A tryptophan on an exposed strand marks the binding site of this target, a bacterial SseB N-terminal domain-containing protein. The structures and binding changes described here are computational predictions, not experimental observations.

Target sequence: MGFLKKLFGNVEKANKSEIPAEEIIPPFTNDLAEEADDYWRQMEQNLLINAVKAVGGPDKADRAFMLVNFKPGQETFELYYQVDGKLISWKELDLALVEKIRLQLLPQAPAVARAVNENYEAANVPVISYAMLQLETATMAWFGRKLTTATPEASLSFEELVAGWRVVIEEEIPTHPIDSDTAFPYFEVR

Starting minibinder: MSPPTLTFKVIMFKGEKMLNVTYDDGDISISRPFSKEDLKKVAPVILELDPEADIEKYLKELD

This is the structural model for those sequences.
């Protein structure tokens, strides 16, 4: 099935499941779960757009990568930018930008995480433990993967996920649009 | 695991209206914006996955 490549570029390697194309069975939908998914999709956009604003605009980085911790009492994020083919942490930016992110963006993580998961709790479906988000600034193409409490890898610590994810990104980070390589949606911890 | 879905949202990118198309299969989500010109090119692909997509509506909204 090549529609993902035709529509979004070469992202088929990122899909870890082999789902039959005709398996769409929505006779009894969970409306609250659908509303929760819609809310989370809006928050994905907002988080990534805010990350682009925080670095000083789309001309300041080629890509942004955010790993969000949703676990209660531990809500936070790690944020990397690709700048001129190199991956840098938000903490390595100019001091003024670091201060802006620390004071304005980072404190929003607990509120976003709690609001998103309150919707999933109300829908009686698994909540998000972690999310891995990626944006290409030139196209505003974005990719997201969520790990819920039903996902075995969600038992890993945030520090383990950050470390493993960074290694994968550094080894497989593309210098081209998402339509040419699948490195973006890689989750495995090394 | 939910069935795959496509969702659509008109957004502004660099002063231009574009249609943001998001694929979501419950595990991953993939999204990108399309200009009116690009939407015309990919409309057959979108309709192949979601025959009920109202592409005509979005083409009008992008003007």
């Amino acid at each position: 099935m090549g529609f993902l490549k035709k529509l979004f570029g070469n992202v088929e390697k990122a899909n870890k499941s082999e789902i039959p194309a005709e398996e769409i069975i929505p006779p009894f939908t969970n409306d609250l779960a659908e509303e929760a998914d819609d809310y989370w999709r809006q928050m994905e956009q907002n988080l990534l757009i805010n990350a682009v604003k925080a670095v000083g605009g789309p001309d300041k980085a080629d890509r942004a990568f955010m790993l969000v911790n949703f676990k209660p009492g531990q809500e936070t994020f790690e944020l990397y930018y690709q700048v001129d083919g190199k991956l840098i942490s938000w903490k390595e930016l100019d001091l003024a930008l670091v201060e802006k992110i620390r004071l304005q963006l980072l404190p929003q993580a607990p509120a976003v995480a709690r609001a998103v998961n309150e919707n999933y709790e109300a829908a009686n479906v698994p909540v998000i433990s972690y999310a891995m988000l990626q944006l290409e600034t030139a196209t505003m193409a974005w990719f997201g993967r969520k790990l819920t409490t039903a996902t075995p890898e969600a038992s890993l610590s945030f520090e383990e996920l950050v470390a493993g994810w960074r290694v994968v990104i550094e080894e497989e980070i593309p210098t081209h649009p998402i339509d040419s390589d699948t490195a973006f949606p890689y989750f495995e911890v090394r | 695991m939910s069935p795959p879905t496509l969702t659509f949202k008109v957004i502004m990118f660099k002063g231009e209206k574009m249609l943001n198309v998001t694929y979501d299969d419950g595990d991953i989500s993939i999204s990108r914006p399309f200009s009116k010109e690009d939407l015309k090119k990919v409309a057959p692909v979108i309709l192949e996955l979601d025959p009920e997509a109202d592409i005509e509506k979005y083409l009008k909204e992008l003007d």

The third strand of the 63-residue binder pairs with the target's backbone at Trp142 and Gly144, while nonpolar side chains cover the target's helical Phe3, Leu4, Leu7 and Phe8. Each round alters the parent, the best design so far.

## Round 1: S29T

The S29T substitution changes binder Ser29, which hydrogen bonds to target Glu44 and the Gly144 backbone. In predicted binding, it leaves the binder about on par with the parent and is not kept. Thr29 retains both bonds and adds packing against target Arg41 and Trp142, without evident benefit.

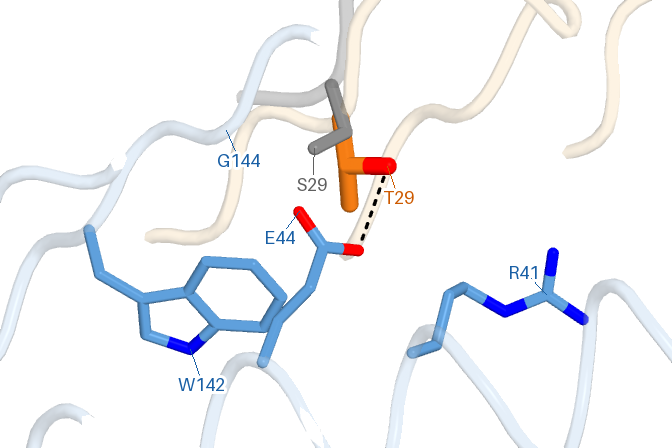
S29T with target Arg41, Glu44, Trp142 and Gly144, showing the old side chain in gray, the new in orange and the target in blue. Each close-up shows one of several predicted models, with close polar atoms joined by dashes; the text follows the consensus of the predictions, so the two can differ.

## Round 2: P33L and I46V

Binder Pro33 rests on target Thr139 and Met140, and binder Ile46 on target Leu7. If P33L and I46V go ahead, the parent is expected to be roughly matched, so it stays. Leu33 keeps only Met140 and Val46 just grazes Leu7, losses that appear tolerable here.

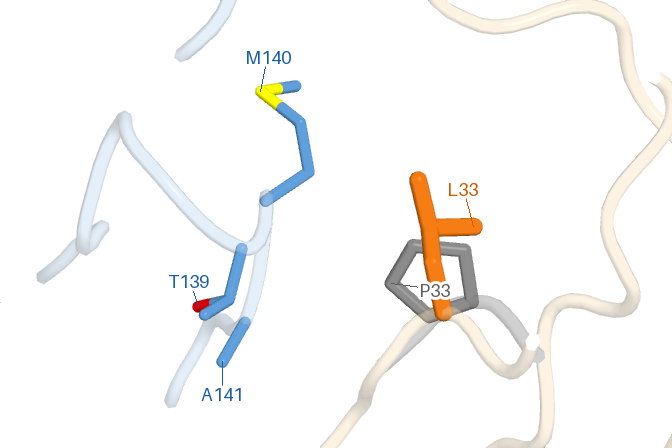
P33L beside target Thr139, Met140 and Ala141.

## Round 3: T7F and N20F

T7F and N20F replace binder residues that only brush target Arg41 and Gln45, respectively. The variant gains greatly in predicted affinity and becomes the parent. Phe7 lies against Arg41, and Phe20 against target Met140. The rings probably bury surface that the small polar residues left open, though their contributions are not separated.

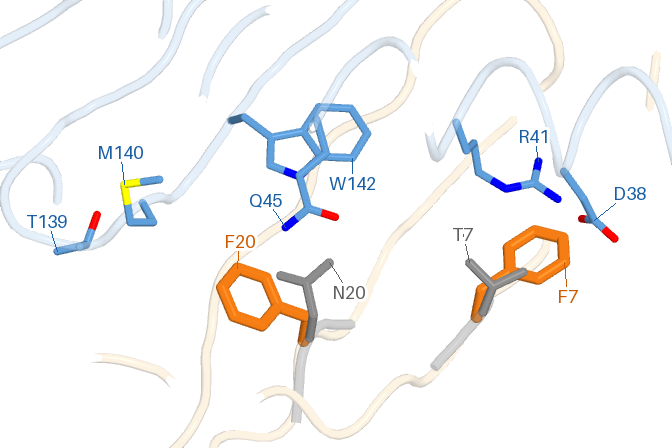
T7F and N20F among target Asp38, Arg41, Gln45, Met140 and Trp142.

## Round 4: S31Y and P33N

S31Y alters the binder's backbone partner for target Trp142, and P33N removes the proline now touching target Thr139 and Ala141. Together they make the binder far inferior in modelled binding. No reliable complex emerges, and either substitution might disturb the strand pairing.

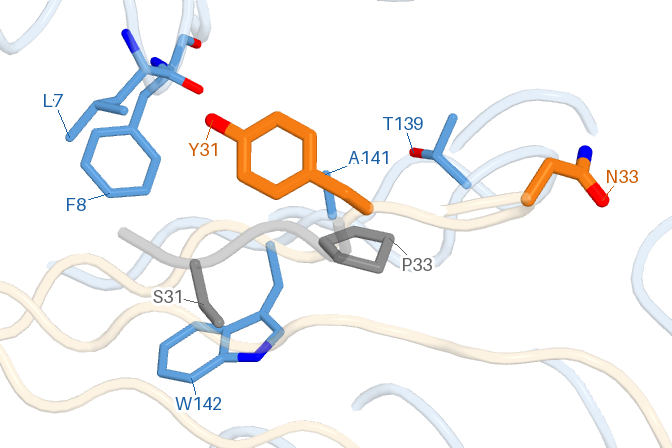
S31Y and P33N superimposed on the parent's pose, near target Thr139, Ala141 and Trp142.

## Round 5: M1Y and F20L

Binder Met1 has no consistent partner, whereas binder Phe20 meets target Met140. With M1Y and F20L introduced, the parent is predicted to remain the better binder. Tyr1 scarcely reaches target Thr148, and Leu20 only skims target Gln45 and Trp142. Leucine's failure to reach Met140 is a plausible cause, but M1Y cannot be excluded.

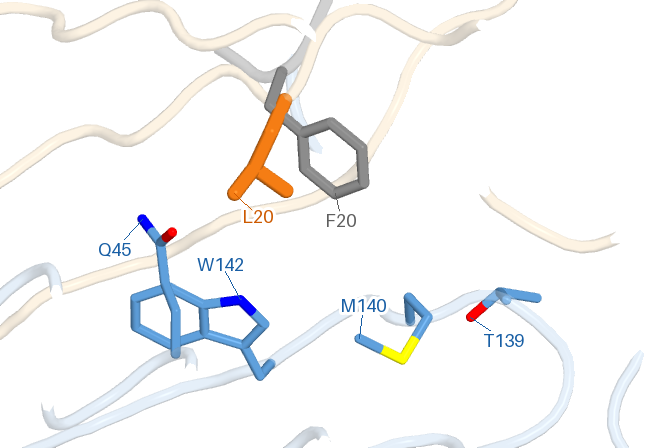
F20L with target Gln45, Thr139, Met140 and Trp142.

## Round 6: F13I and S29L

F13I removes a binder ring from target Thr139 and Met140, while S29L replaces the serine contacting target Glu44, Trp142 and Gly144. The variant loses much of its computed affinity and cannot be placed with confidence. Lost aromatic packing, crowding at the paired strand, or both could be responsible.

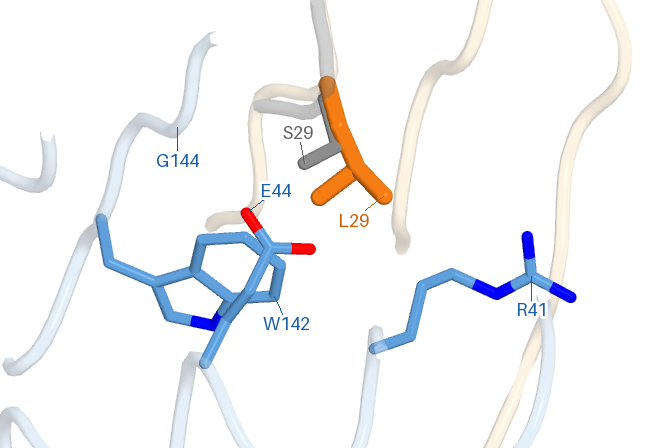
S29L superimposed on the parent's pose, near target Arg41, Glu44, Trp142 and Gly144.

## Round 7: G26W

G26W enlarges a binder loop glycine that lightly touches target Lys146. In terms of predicted binding, it makes the binder inferior to the parent. Trp26 achieves no firmer contact, and the binder shifts on the target. The loop may depend on glycine's backbone freedom.

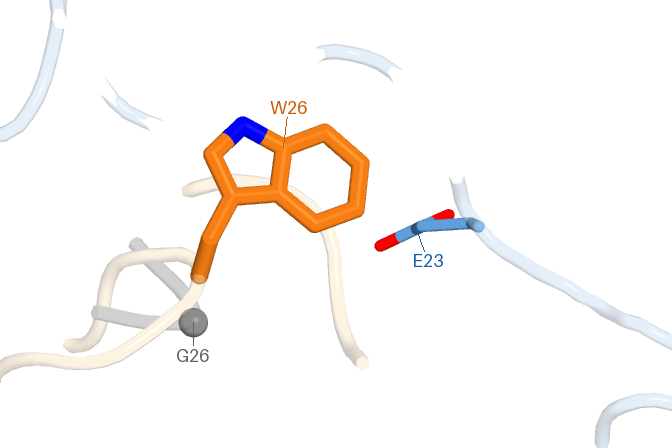
G26W shown with target Glu23.

## Round 8: I28M and I30F

Binder Ile28 contacts target Phe143, Arg145 and Tyr186, and binder Ile30 contacts target Phe8, Val11, Phe143 and Phe184. If I28M and I30F are made, the parent is expected to bind better. Both new residues reach target Ala14, and Phe30 adds target Leu4, but Met28 loses Phe143 and Tyr186 while Phe30 loses Phe184. Compact, β-branched isoleucines may suit this strand better.

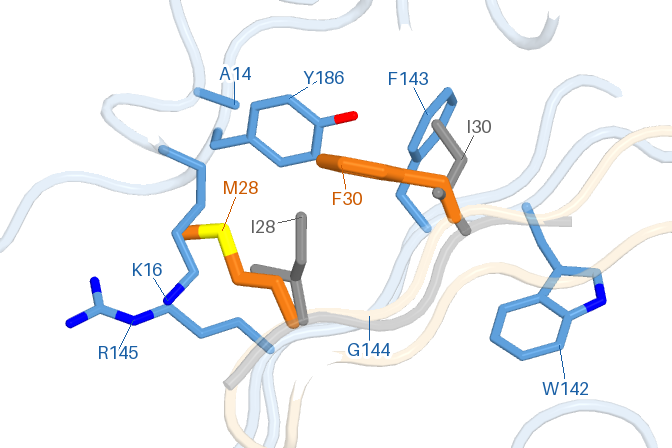
I28M and I30F near target Ala14, Phe143, Arg145 and Tyr186.

## Round 9: P33A

P33A removes the binder's proline ring from target Thr139 and Ala141. Predicted affinity falls sharply. Ala33 touches target Met140 instead, and neighboring binder Arg32 loses Ala141. Proline probably supplies both packing and rigidity, although the tolerated leucine of round 2 suggests that bulk can sometimes compensate.

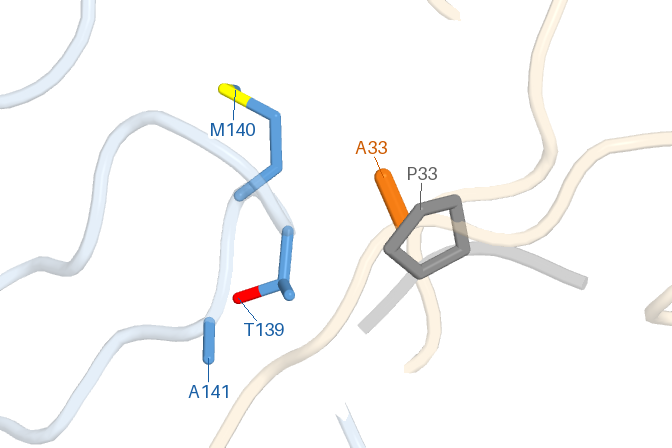
P33A beside target Thr139, Met140 and Ala141.

## Round 10: P33K and L49Y

P33K changes the same proline, and L49Y changes a binder helix residue resting on target Phe3. The pair makes the binder inferior in computed binding. Lys33 packs against target Thr139 and hydrogen bonds to its backbone but lacks the Ala141 contact, while Tyr49 retains Phe3. The contacts do not reveal which substitution is costly.

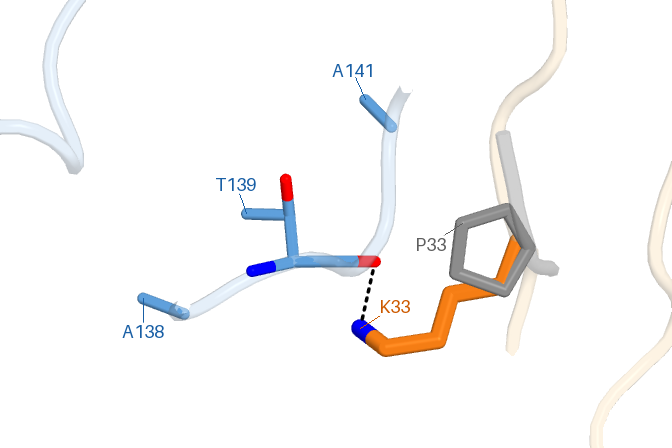
P33K beside target Ala138, Thr139 and Ala141.

## Round 11: S29T

S29T returns, now in the parent carrying Phe7 and Phe20, where Ser29 contacts target Glu44, Trp142 and Gly144. The parent is predicted to be outperformed, and the substitution is kept. Thr29 holds Trp142 and Gly144 and adds target Arg41, though the Glu44 bond is absent in this model. Binder Phe7 also touches Arg41, so joint packing may explain the difference from round 1.

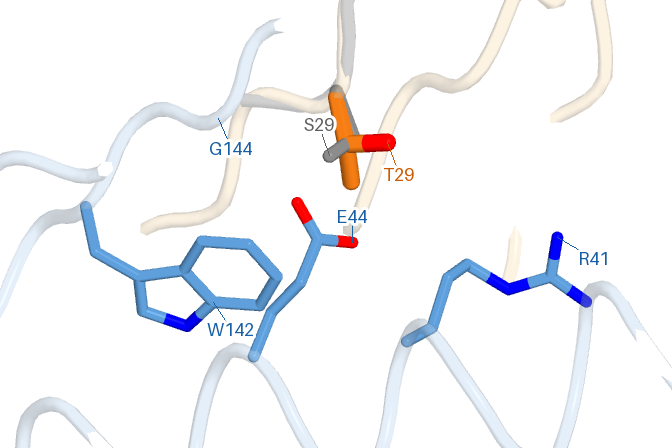
S29T with target Arg41, Glu44, Trp142 and Gly144.

## Round 12: F13P and Y23E

Binder Phe13 meets target Met140, and binder Tyr23 covers target Phe3, Leu4 and Phe8. The variant with F13P and Y23E suffers a large loss of predicted affinity, and its placement is uncertain. Either change could be harmful, since proline removes a strand's backbone hydrogen bond donor and glutamate brings charge to a nonpolar patch.

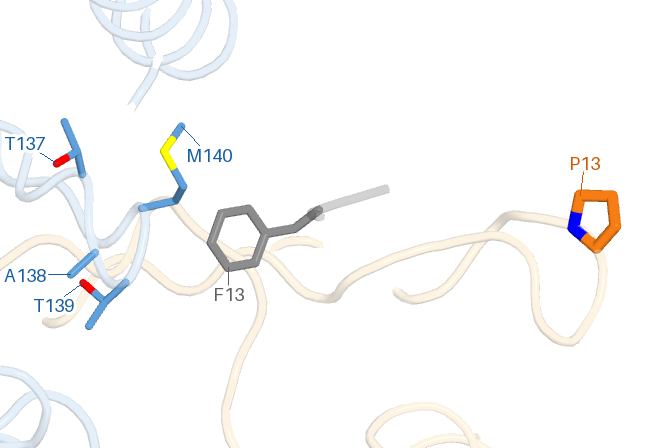
F13P superimposed on the parent's pose, near target Thr137 through Met140.

## Round 13: T29A

T29A trims the binder threonine that contacts target Arg41, Trp142 and Gly144. In modelled binding, it makes the binder far inferior to the parent, with no dependable bound arrangement. Alanine lacks both the hydroxyl shared by serine and threonine and the latter's strand-favoring branch, and either may matter.

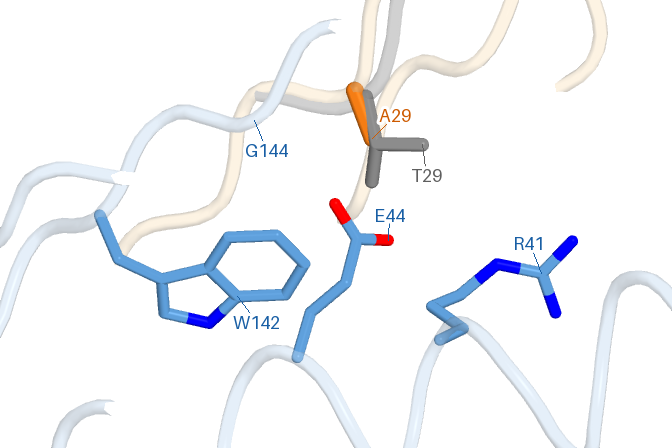
T29A with target Arg41, Glu44, Trp142 and Gly144.

## Round 14: F7T and P33N

Binder Phe7 lies on target Arg41, and binder Pro33 on target Thr139. If F7T and P33N go ahead, the parent is predicted to be by far the better binder. The variant's contacts cannot be assigned reliably. P33N also featured in round 4, which casts suspicion on it, but losing the phenyl ring may contribute.

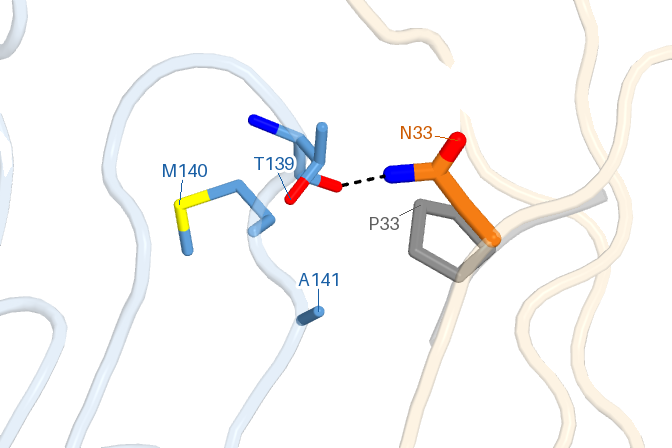
P33N beside target Thr139, Met140 and Ala141.

## Round 15: K14M and R32K

K14M replaces a binder loop lysine with no lasting target contact, and R32K replaces an arginine lying against target Phe8 and Ala141. The variant gains predicted affinity, and both substitutions are carried forward. Lys32 keeps the same partners, while Met14 grazes target Gly57 and Pro58. That slight nonpolar contact may help, but hardly explains the gain.

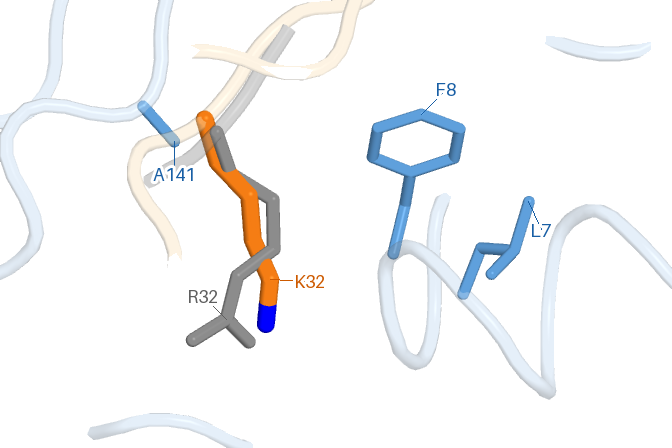
R32K near target Leu7, Phe8 and Ala141.

## Round 16: M14K and L49I

M14K reverts the binder methionine beside target Gly57 and Pro58, and L49I reshapes the side chain on target Phe3. The pair makes the binder inferior in predicted binding and is discarded. Lys14 again finds no steady partner, while Ile49 still meets Phe3. This fits a useful role for methionine, although isoleucine may also suit the helix less well.

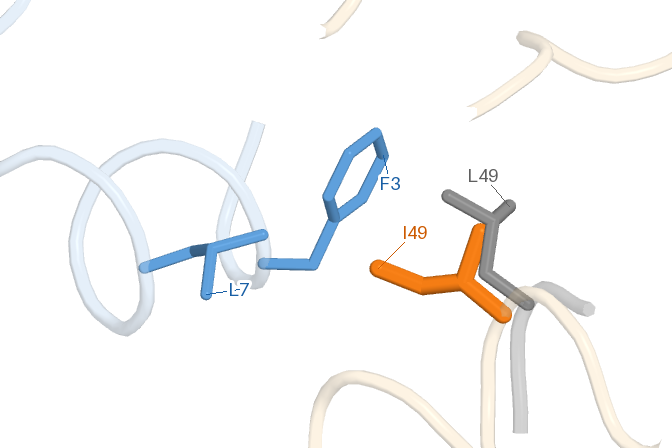
L49I near target Phe3 and Leu7.

## The resulting design

The best design comes from round 15 and carries T7F, K14M, N20F, S29T and R32K. It is predicted to bind far better than the start, with a confidently modelled interface.

Final sequence: MSPPTLFFKVIMFMGEKMLFVTYDDGDITISKPFSKEDLKKVAPVILELDPEADIEKYLKELD

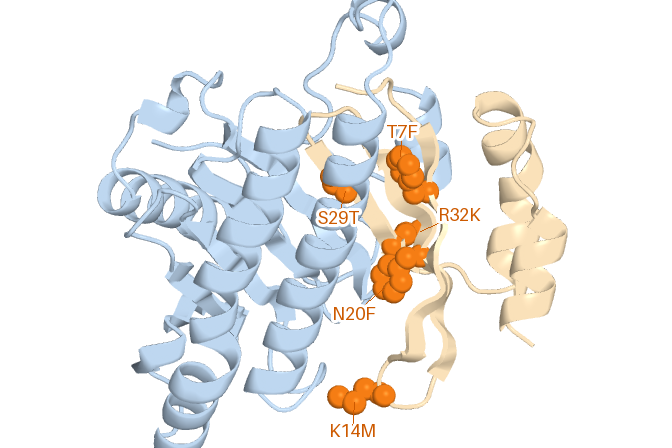
The final complex, with the target pale blue, the binder pale orange and side chains that differ from the start as orange spheres.

The predictions favor a binder whose Asp27, Thr29 and Ser31 pair with the backbone of target Lys146, Gly144 and Trp142. Along this stretch they prefer isoleucines at binder positions 28 and 30, a small hydroxyl-bearing residue at 29, ideally threonine, and proline at 33.

On one flank, they favor aromatic rings at binder positions 13 and 20 around target Met140, and at 7 against target Arg41. On the other, binder Tyr23, Phe34, Val42, Val45 and Leu49 cover the target's nonpolar N-terminal helix. Binder Asp24 and Asp27 supply salt bridges to target Arg41 and Arg145, and binder Met14 and Lys32 are favored as a pair.

The predictions argue most directly against alanine at binder position 29 or 33 and tryptophan at 26. Paired substitutions also caution against removing the interface's aromatic rings or putting bulkier side chains at positions 29 to 31.